User: The target is a putative transposase from Oscillatoriales.

Target sequence: MVCYVKIDIIESAEELKEILSRQTDIKLKQKVQALYWLKIGAVNTIENISILLGCHRTTVSRWFSTYRKLGIEGLLKKKKILGRPRKISPMLEKKLRDELKDIESFKSYNEVQTWLKAMWDINLPYSTVHRYVYYNLNTKLKGSPPISSQQNSTAVEDSK

Starting minibinder sequence: ENENDPGDVGLSPEMRGRKRRMLRRAWRDFDFLMEQVRARGLRPSPELRRMARRVRRERGRMTSAQQMMLLLAINKQLRDLIAADDQ

Predicted starting complex, target first:
Amino acid sequence: MVCYVKIDIIESAEELKEILSRQTDIKLKQKVQALYWLKIGAVNTIENISILLGCHRTTVSRWFSTYRKLGIEGLLKKKKILGRPRKISPMLEKKLRDELKDIESFKSYNEVQTWLKAMWDINLPYSTVHRYVYYNLNTKLKGSPPISSQQNSTAVEDSK
Amino acid sequence: ENENDPGDVGLSPEMRGRKRRMLRRAWRDFDFLMEQVRARGLRPSPELRRMARRVRRERGRMTSAQQMMLLLAINKQLRDLIAADDQ
Repeated sequence: MVCYVKIDIIESAEELKEILSRQTDIKLKQKVQALYWLKIGAVNTIENISILLGCHRTTVSRWFSTYRKLGIEGLLKKKKILGRPRKISPMLEKKLRDELKDIESFKSYNEVQTWLKAMWDINLPYSTVHRYVYYNLNTKLKGSPPISSQQNSTAVEDSK
Repeated sequence: ENENDPGDVGLSPEMRGRKRRMLRRAWRDFDFLMEQVRARGLRPSPELRRMARRVRRERGRMTSAQQMMLLLAINKQLRDLIAADDQ
């Protein structure tokens, strides 16, 4: 029994091959490779694609979902967990890494956000701080409840 | 020591902890910024130097609120000095 991927790939096989040849990032190459195999009919199932690329089936499924929604430009857009936010200098990043190693460090991403605002005059959205600390600085803090707690920050202002 | 800080009266244990952590970070930021200024060979103004000496010398005689006010002012000036050097 064969479960074929149902996806309408707009780019030609030649366009995909050219895009593939120009990718220097291994993850982006894998994404384009998967589209190319589908386009030419060489590999037609998520399971086989995942086996050939050494990726989990859910990863490949997400790539195709992204492609359906956003096209190849959306698929090749790097996840924006790759960089330090522009407002955070290399110097401040080093300082924050050192702070995160300390046992009396931040109890939550909200405390990091507050520290950046109060001590460094850097206003970043909570989601940006969470993504940066978790993925770029490899530190898991106790997360705030979902977005609603961010919007309750007006109540915190009332305490001041 | 910490229990005797007048600024802690009426605060929950959680809020006292947050306040203590914030002040500790402000001091660590101060030490860090002072070292950055020194390592870059930058010279703070005479007024900034006096404030830095005062906050260190008088730390044990100041409330947490007084320390925070001075550190915020000092640290901002140190950051501005470093930012000017980066340009």

Model: Every structure and binding outcome discussed here is computed rather than measured.

User: Could you check whether the binder mutations R21E + R24Y + M68V give the target a stronger partner than the starting sequence?

Model: No, a far weaker one is predicted. In binder helix 1, Arg21 originally forms a salt bridge with target Glu111, and Arg24 with target Asp102 and Glu104. Met68 in helix 3 rests against target Met119. The candidate has no reliable pose. Losing two positive charges and adding a negative one beside an acidic surface is a plausible cause.

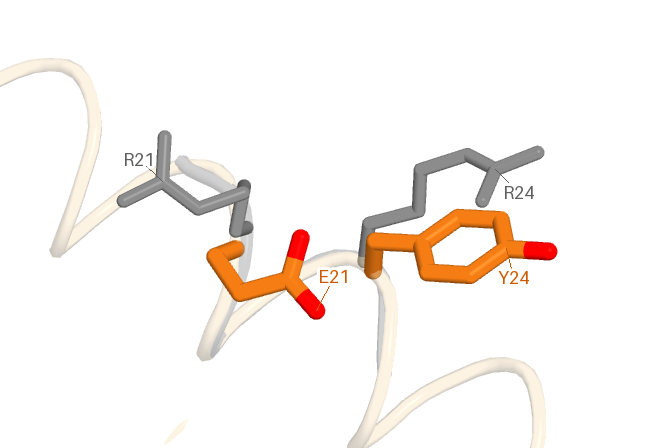
R21E + R24Y, with the old binder overlaid on the new pose, old side chains gray and new ones orange; target residues, otherwise blue, are too distant to draw. These views use one predicted model apiece and draw its polar contacts as dashes; the text counts only contacts that most of the models share.

User: Would F32Q leave the binder binding any differently from the parent sequence, the best so far?

Model: Yes, much more weakly, by prediction. Binder Phe32 in helix 1 lies against target Met91, Lys95 and Trp120, and with glutamine no dependable pose emerges. A polar amide probably substitutes poorly for a ring on this largely nonpolar patch.

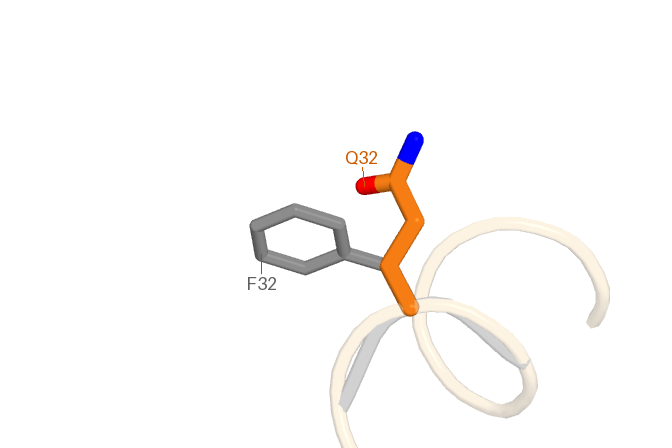
F32Q, with the old binder overlaid on the new pose and no target residue near enough to draw.

User: Comment on whether R21K + R24M + R40F favors or disfavors binding.

Model: It strongly disfavors predicted binding, and the binder's placement becomes uncertain. Lysine keeps the charge of binder Arg21, but methionine cannot reproduce Arg24's salt bridges to target Asp102 and Glu104. Binder Arg40 only grazes target Met91 in the parent sequence, so the other two changes seem likelier causes.

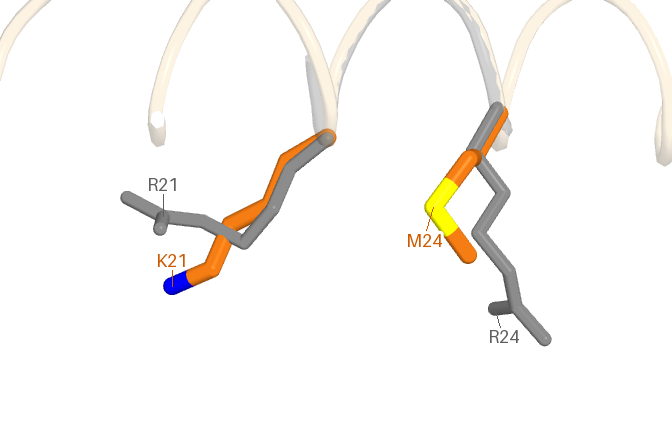
R21K + R24M, with the old binder overlaid on the new pose and no target residue within drawing range.

User: Any binding benefit from R79L?

Model: Yes, a large predicted benefit, and this becomes the parent sequence. Binder Arg79 in helix 3 touches target Trp120 and hydrogen-bonds to the backbone of target Met119. Leucine keeps only the Trp120 contact, which does not itself explain the gain. Changes along helix 1 may contribute: binder Arg18 gains a hydrogen bond to target Thr114, and binder Arg25 a salt bridge to target Glu99.

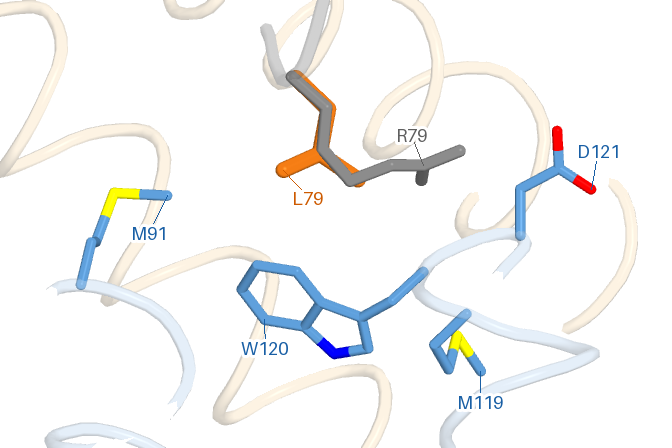
R79L with target Met91, Met119, Trp120 and Asp121.

User: Would you expect R25L to help this binder engage the target?

Model: No, it is expected to hinder engagement. Like arginine, binder Leu25 sits against target Glu99, Phe106 and Trp115, and it also reaches Met119. However, the salt bridge to Glu99 and a hydrogen bond to the target's Glu104 backbone disappear. The positive charge may matter in this parent sequence because binder Asp29 lies close to the similarly negative Glu99.

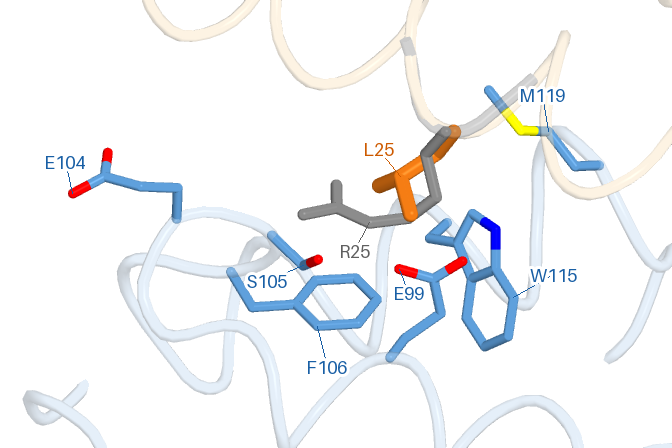
R25L with target Glu99, Glu104, Phe106, Trp115 and Met119.

User: Could you check whether R18P + L72F + L79S makes a stronger partner than the parent sequence?

Model: No, a much weaker one in the model. Binder Pro18 loses arginine's hydrogen bonds to target Asn110 and Thr114, and might distort helix 1. In helix 3, Phe72 retains target Met119 and adds Ala118, while Ser79 still meets target Trp120. Binder Arg25 also loses its salt bridge. No single mutation can be blamed.

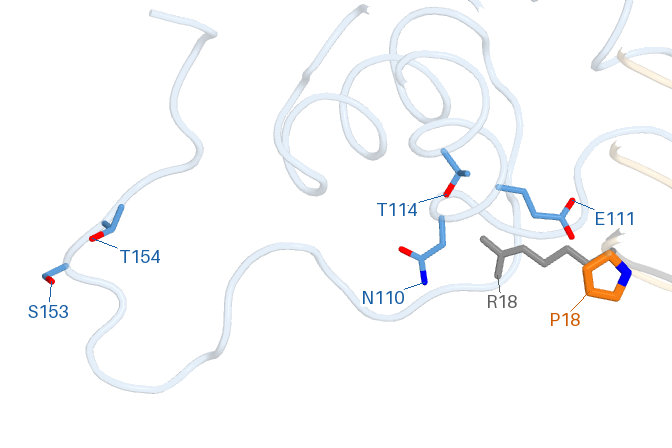
R18P with target residues including Asn110, Glu111 and Thr114.

User: Would A26W + F32Y + L72M make the binder bind any differently?

Model: Yes, far more weakly, according to the prediction. In the parent sequence, binder Ala26 and Leu72 both contact target Met119, while binder Phe32 meets target Met91, Lys95 and Trp120. Tryptophan could crowd the first site and tyrosine's hydroxyl could suit the second poorly, but there is no trustworthy pose to confirm either idea.

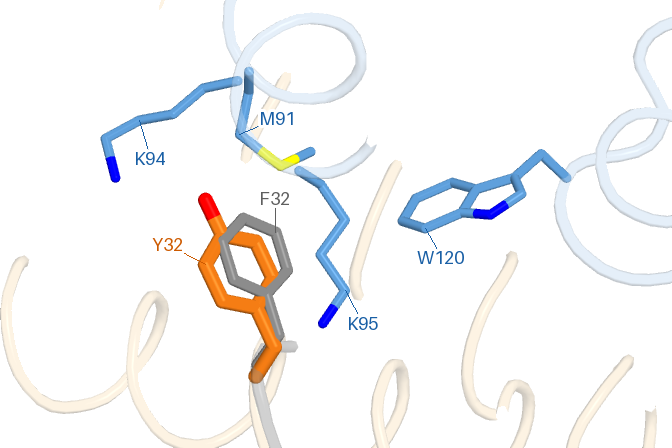
F32Y with target Met91, Lys94, Lys95 and Trp120.

User: Comment on whether K76M favors or disfavors binding.

Model: It heavily disfavors modeled binding, leaving no reliable pose. Binder Lys76 in helix 3 only brushes target Asp121 beforehand. Its charge may provide longer-range attraction, but the contacts do not explain so large a loss.

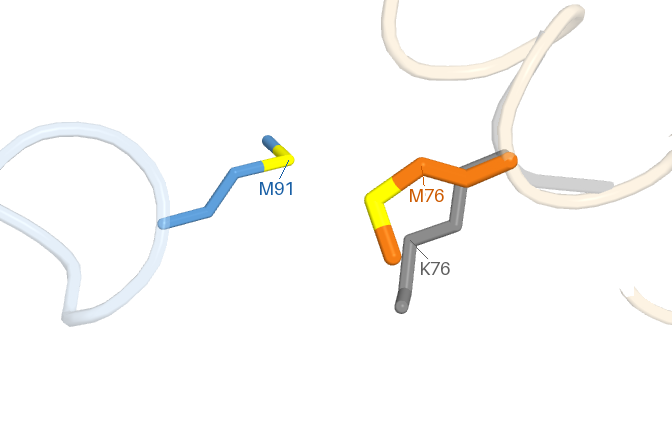
K76M, with the old binder overlaid on the new pose and target Met91 drawn.

User: Any binding benefit from R25L + D29A + L79R?

Model: Yes, a predicted benefit, and all three pass into the new parent sequence. Binder Leu25 nestles among target Glu99, Ser105, Phe106, Trp115 and Met119, and binder Met22 gains contacts with target Glu111, Trp115 and Met119. The restored Arg79 again hydrogen-bonds to the Met119 backbone.

Binder Ala29 gives up aspartate's salt bridge to target Lys95 and hydrogen bonds to target Trp115 and Trp120, but it also removes the negative charge near Glu99. Since R25L alone hurts, that relief may be what lets leucine work, although D29A is not tested by itself.

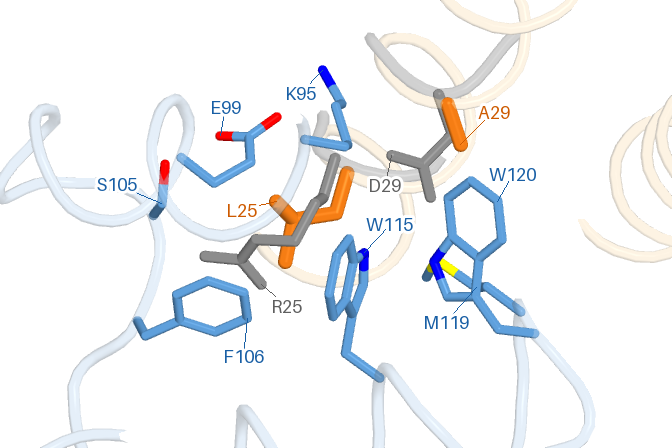
R25L + D29A with target Lys95, Glu99, Phe106, Trp115, Met119 and Trp120.

User: Would you expect R18Y to help engagement?

Model: No, it is predicted to hinder it. Binder Tyr18 stays against target Glu111 but loses arginine's hydrogen bonds to target Asn110 and Thr114. Binder Arg28 also loses its bond to target Ser105. A flexible, positive side chain with several hydrogen-bond donors seems better suited to the polar site around Glu111.

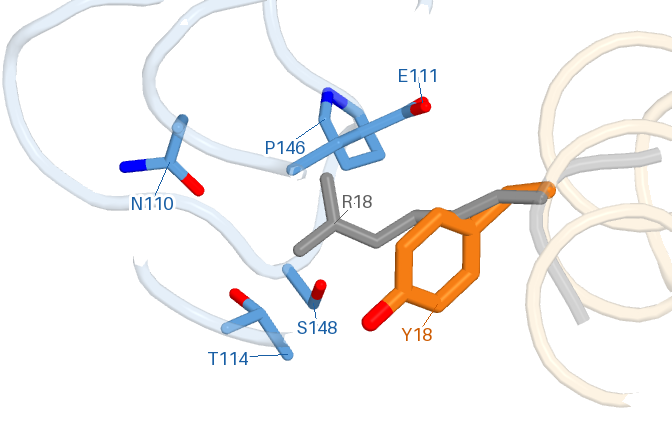
R18Y with target residues including Asn110, Glu111 and Thr114.

User: Could you check whether R18H + M22W + R28H gives the target a stronger partner?

Model: No, the computed result is a far weaker one, with no settled pose. In the parent sequence, binder Arg18 bonds to target Asn110 and Thr114, and binder Arg28 pairs with target Glu99 and Asp102. Shorter, mostly neutral histidines probably cannot do the same. Tryptophan may also be too bulky where binder Met22 meets target Trp115 and Met119.

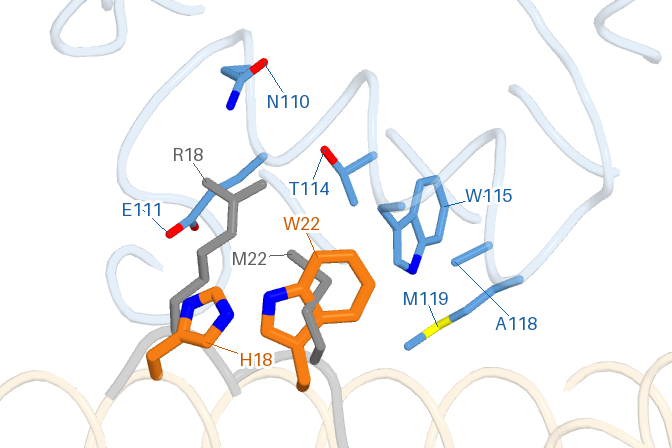
R18H + M22W with target Asn110, Glu111, Thr114, Trp115 and Met119.

User: Would R18H + R24H + L33Y bind any differently from the parent sequence?

Model: Yes, much more weakly in the prediction. Binder His18 hydrogen-bonds to target Glu111 instead of Asn110 and Thr114, and binder His24 loses the salt bridge to target Asp102. Binder Tyr33 keeps target Trp120 and adds a bond to the Met119 backbone, but binder Met22 and Leu25 both lose Met119. Together, the losses appear to outweigh the new bonds.

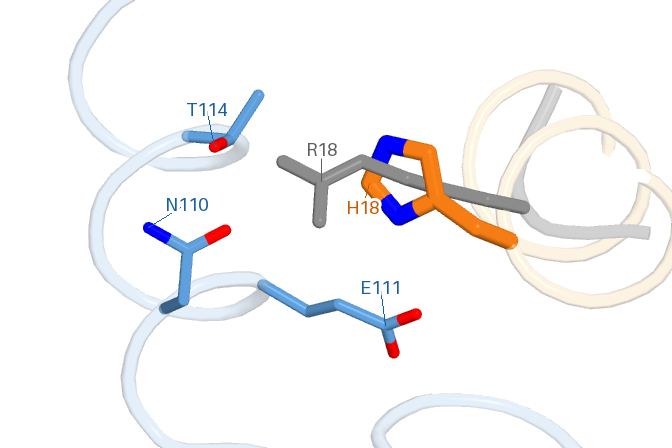
R18H with target Asn110, Glu111 and Thr114.

User: Comment on whether L25Y favors or disfavors binding.

Model: It sharply disfavors predicted binding. Binder Tyr25 adds hydrogen bonds to target Glu111 and the Phe106 backbone, yet loses leucine's contacts with target Ser105 and Met119. The larger ring may unsettle its neighbors, since binder Met22 loses target Trp115, Arg24 its salt bridge and Arg28 its bond to Ser105.

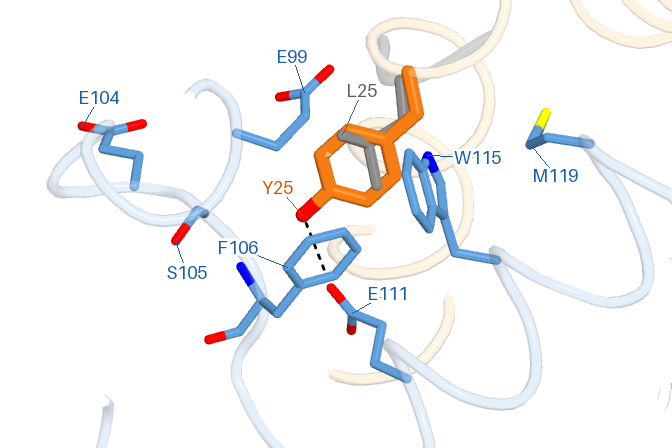
L25Y with target Glu99, Ser105, Phe106, Glu111, Trp115 and Met119.

User: Any binding benefit from R18K + F32I + Q36S?

Model: None, it is a major predicted liability. Binder Lys18 keeps the charge but not arginine's hydrogen bonds. Binder Ile32 retains target Lys95 while losing Met91 and Trp120, and binder Ser36 and Ile82 are also out of contact with Met91. Both ends of the helix 1 interface seem loosened, though the mutations' shares cannot be separated.

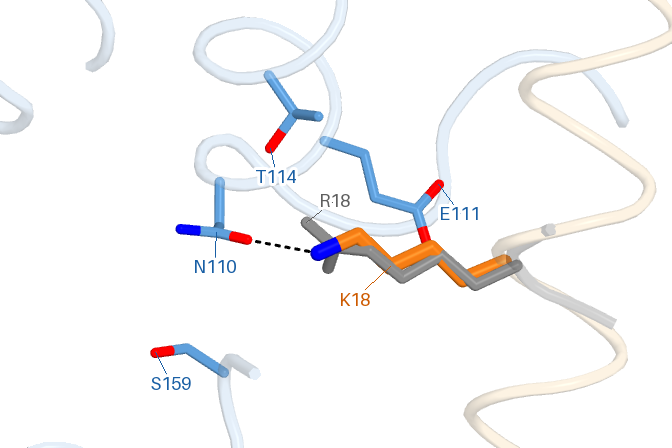
R18K with target residues including Asn110, Glu111 and Thr114.

User: Would you expect R24M + L25F + L33F to help the binder engage?

Model: No, it should hinder engagement, going by the model. Binder Met24 cannot form arginine's salt bridge with target Asp102, binder Phe25 loses target Met119, and binder Phe33 keeps target Trp120. The pose shifts, and binder Met22 comes away from target Trp115 and Met119. Lost charge and added bulk could both contribute.

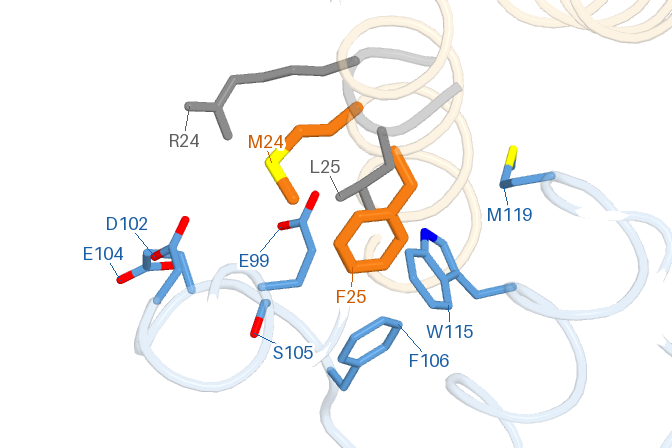
R24M + L25F with target Asp102, Glu104, Ser105, Phe106, Trp115 and Met119.

User: Which candidate ranks highest overall?

Model: The one made by R25L + D29A + L79R. Because binder position 79 returns to arginine, it differs from the start only by R25L + D29A. It ranks far above the start, with a confidently predicted interface.

Final sequence: ENENDPGDVGLSPEMRGRKRRMLRLAWRAFDFLMEQVRARGLRPSPELRRMARRVRRERGRMTSAQQMMLLLAINKQLRDLIAADDQ

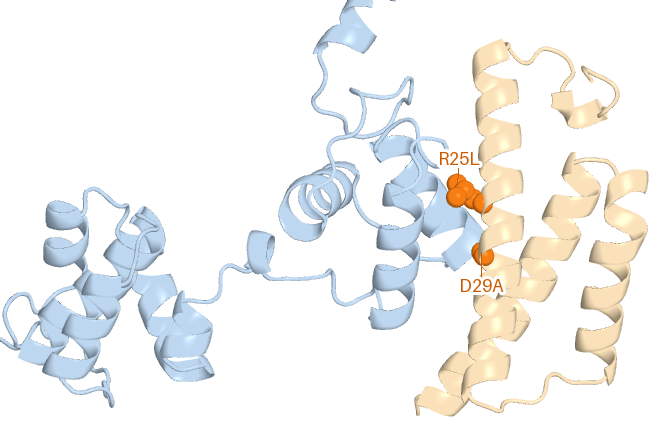
The final complex, with the target pale blue, the binder pale orange and the side chains changed by R25L + D29A as orange spheres.

User: What does this target want from a binder?

Model: The predictions favor a nonpolar core edged with arginines. Binder Met22, Leu25, Ala26 and Leu72 cover the region around target Trp115 and Met119. Binder Phe32, supported by Leu33, Gln36 and Ile82, covers the patch formed by target Met91 and Trp120. Binder Arg18 bonds to target Asn110 and Thr114, while arginines 21, 24 and 28 pair with the target's Glu111, Asp102 and Glu99.

Context matters within the binder: Leu25 is favored alongside Ala29 and Arg79, but not alongside Asp29 and Leu79. With Arg25 and Asp29 present, leucine is preferred at 79.

The predictions argue against tyrosine at binder positions 18 or 25, glutamine at 32, and methionine in place of Lys76. Less certainly, because those mutations come in groups, they also favor keeping arginines 21, 24 and 28 and avoiding bulky rings at 22 and 26.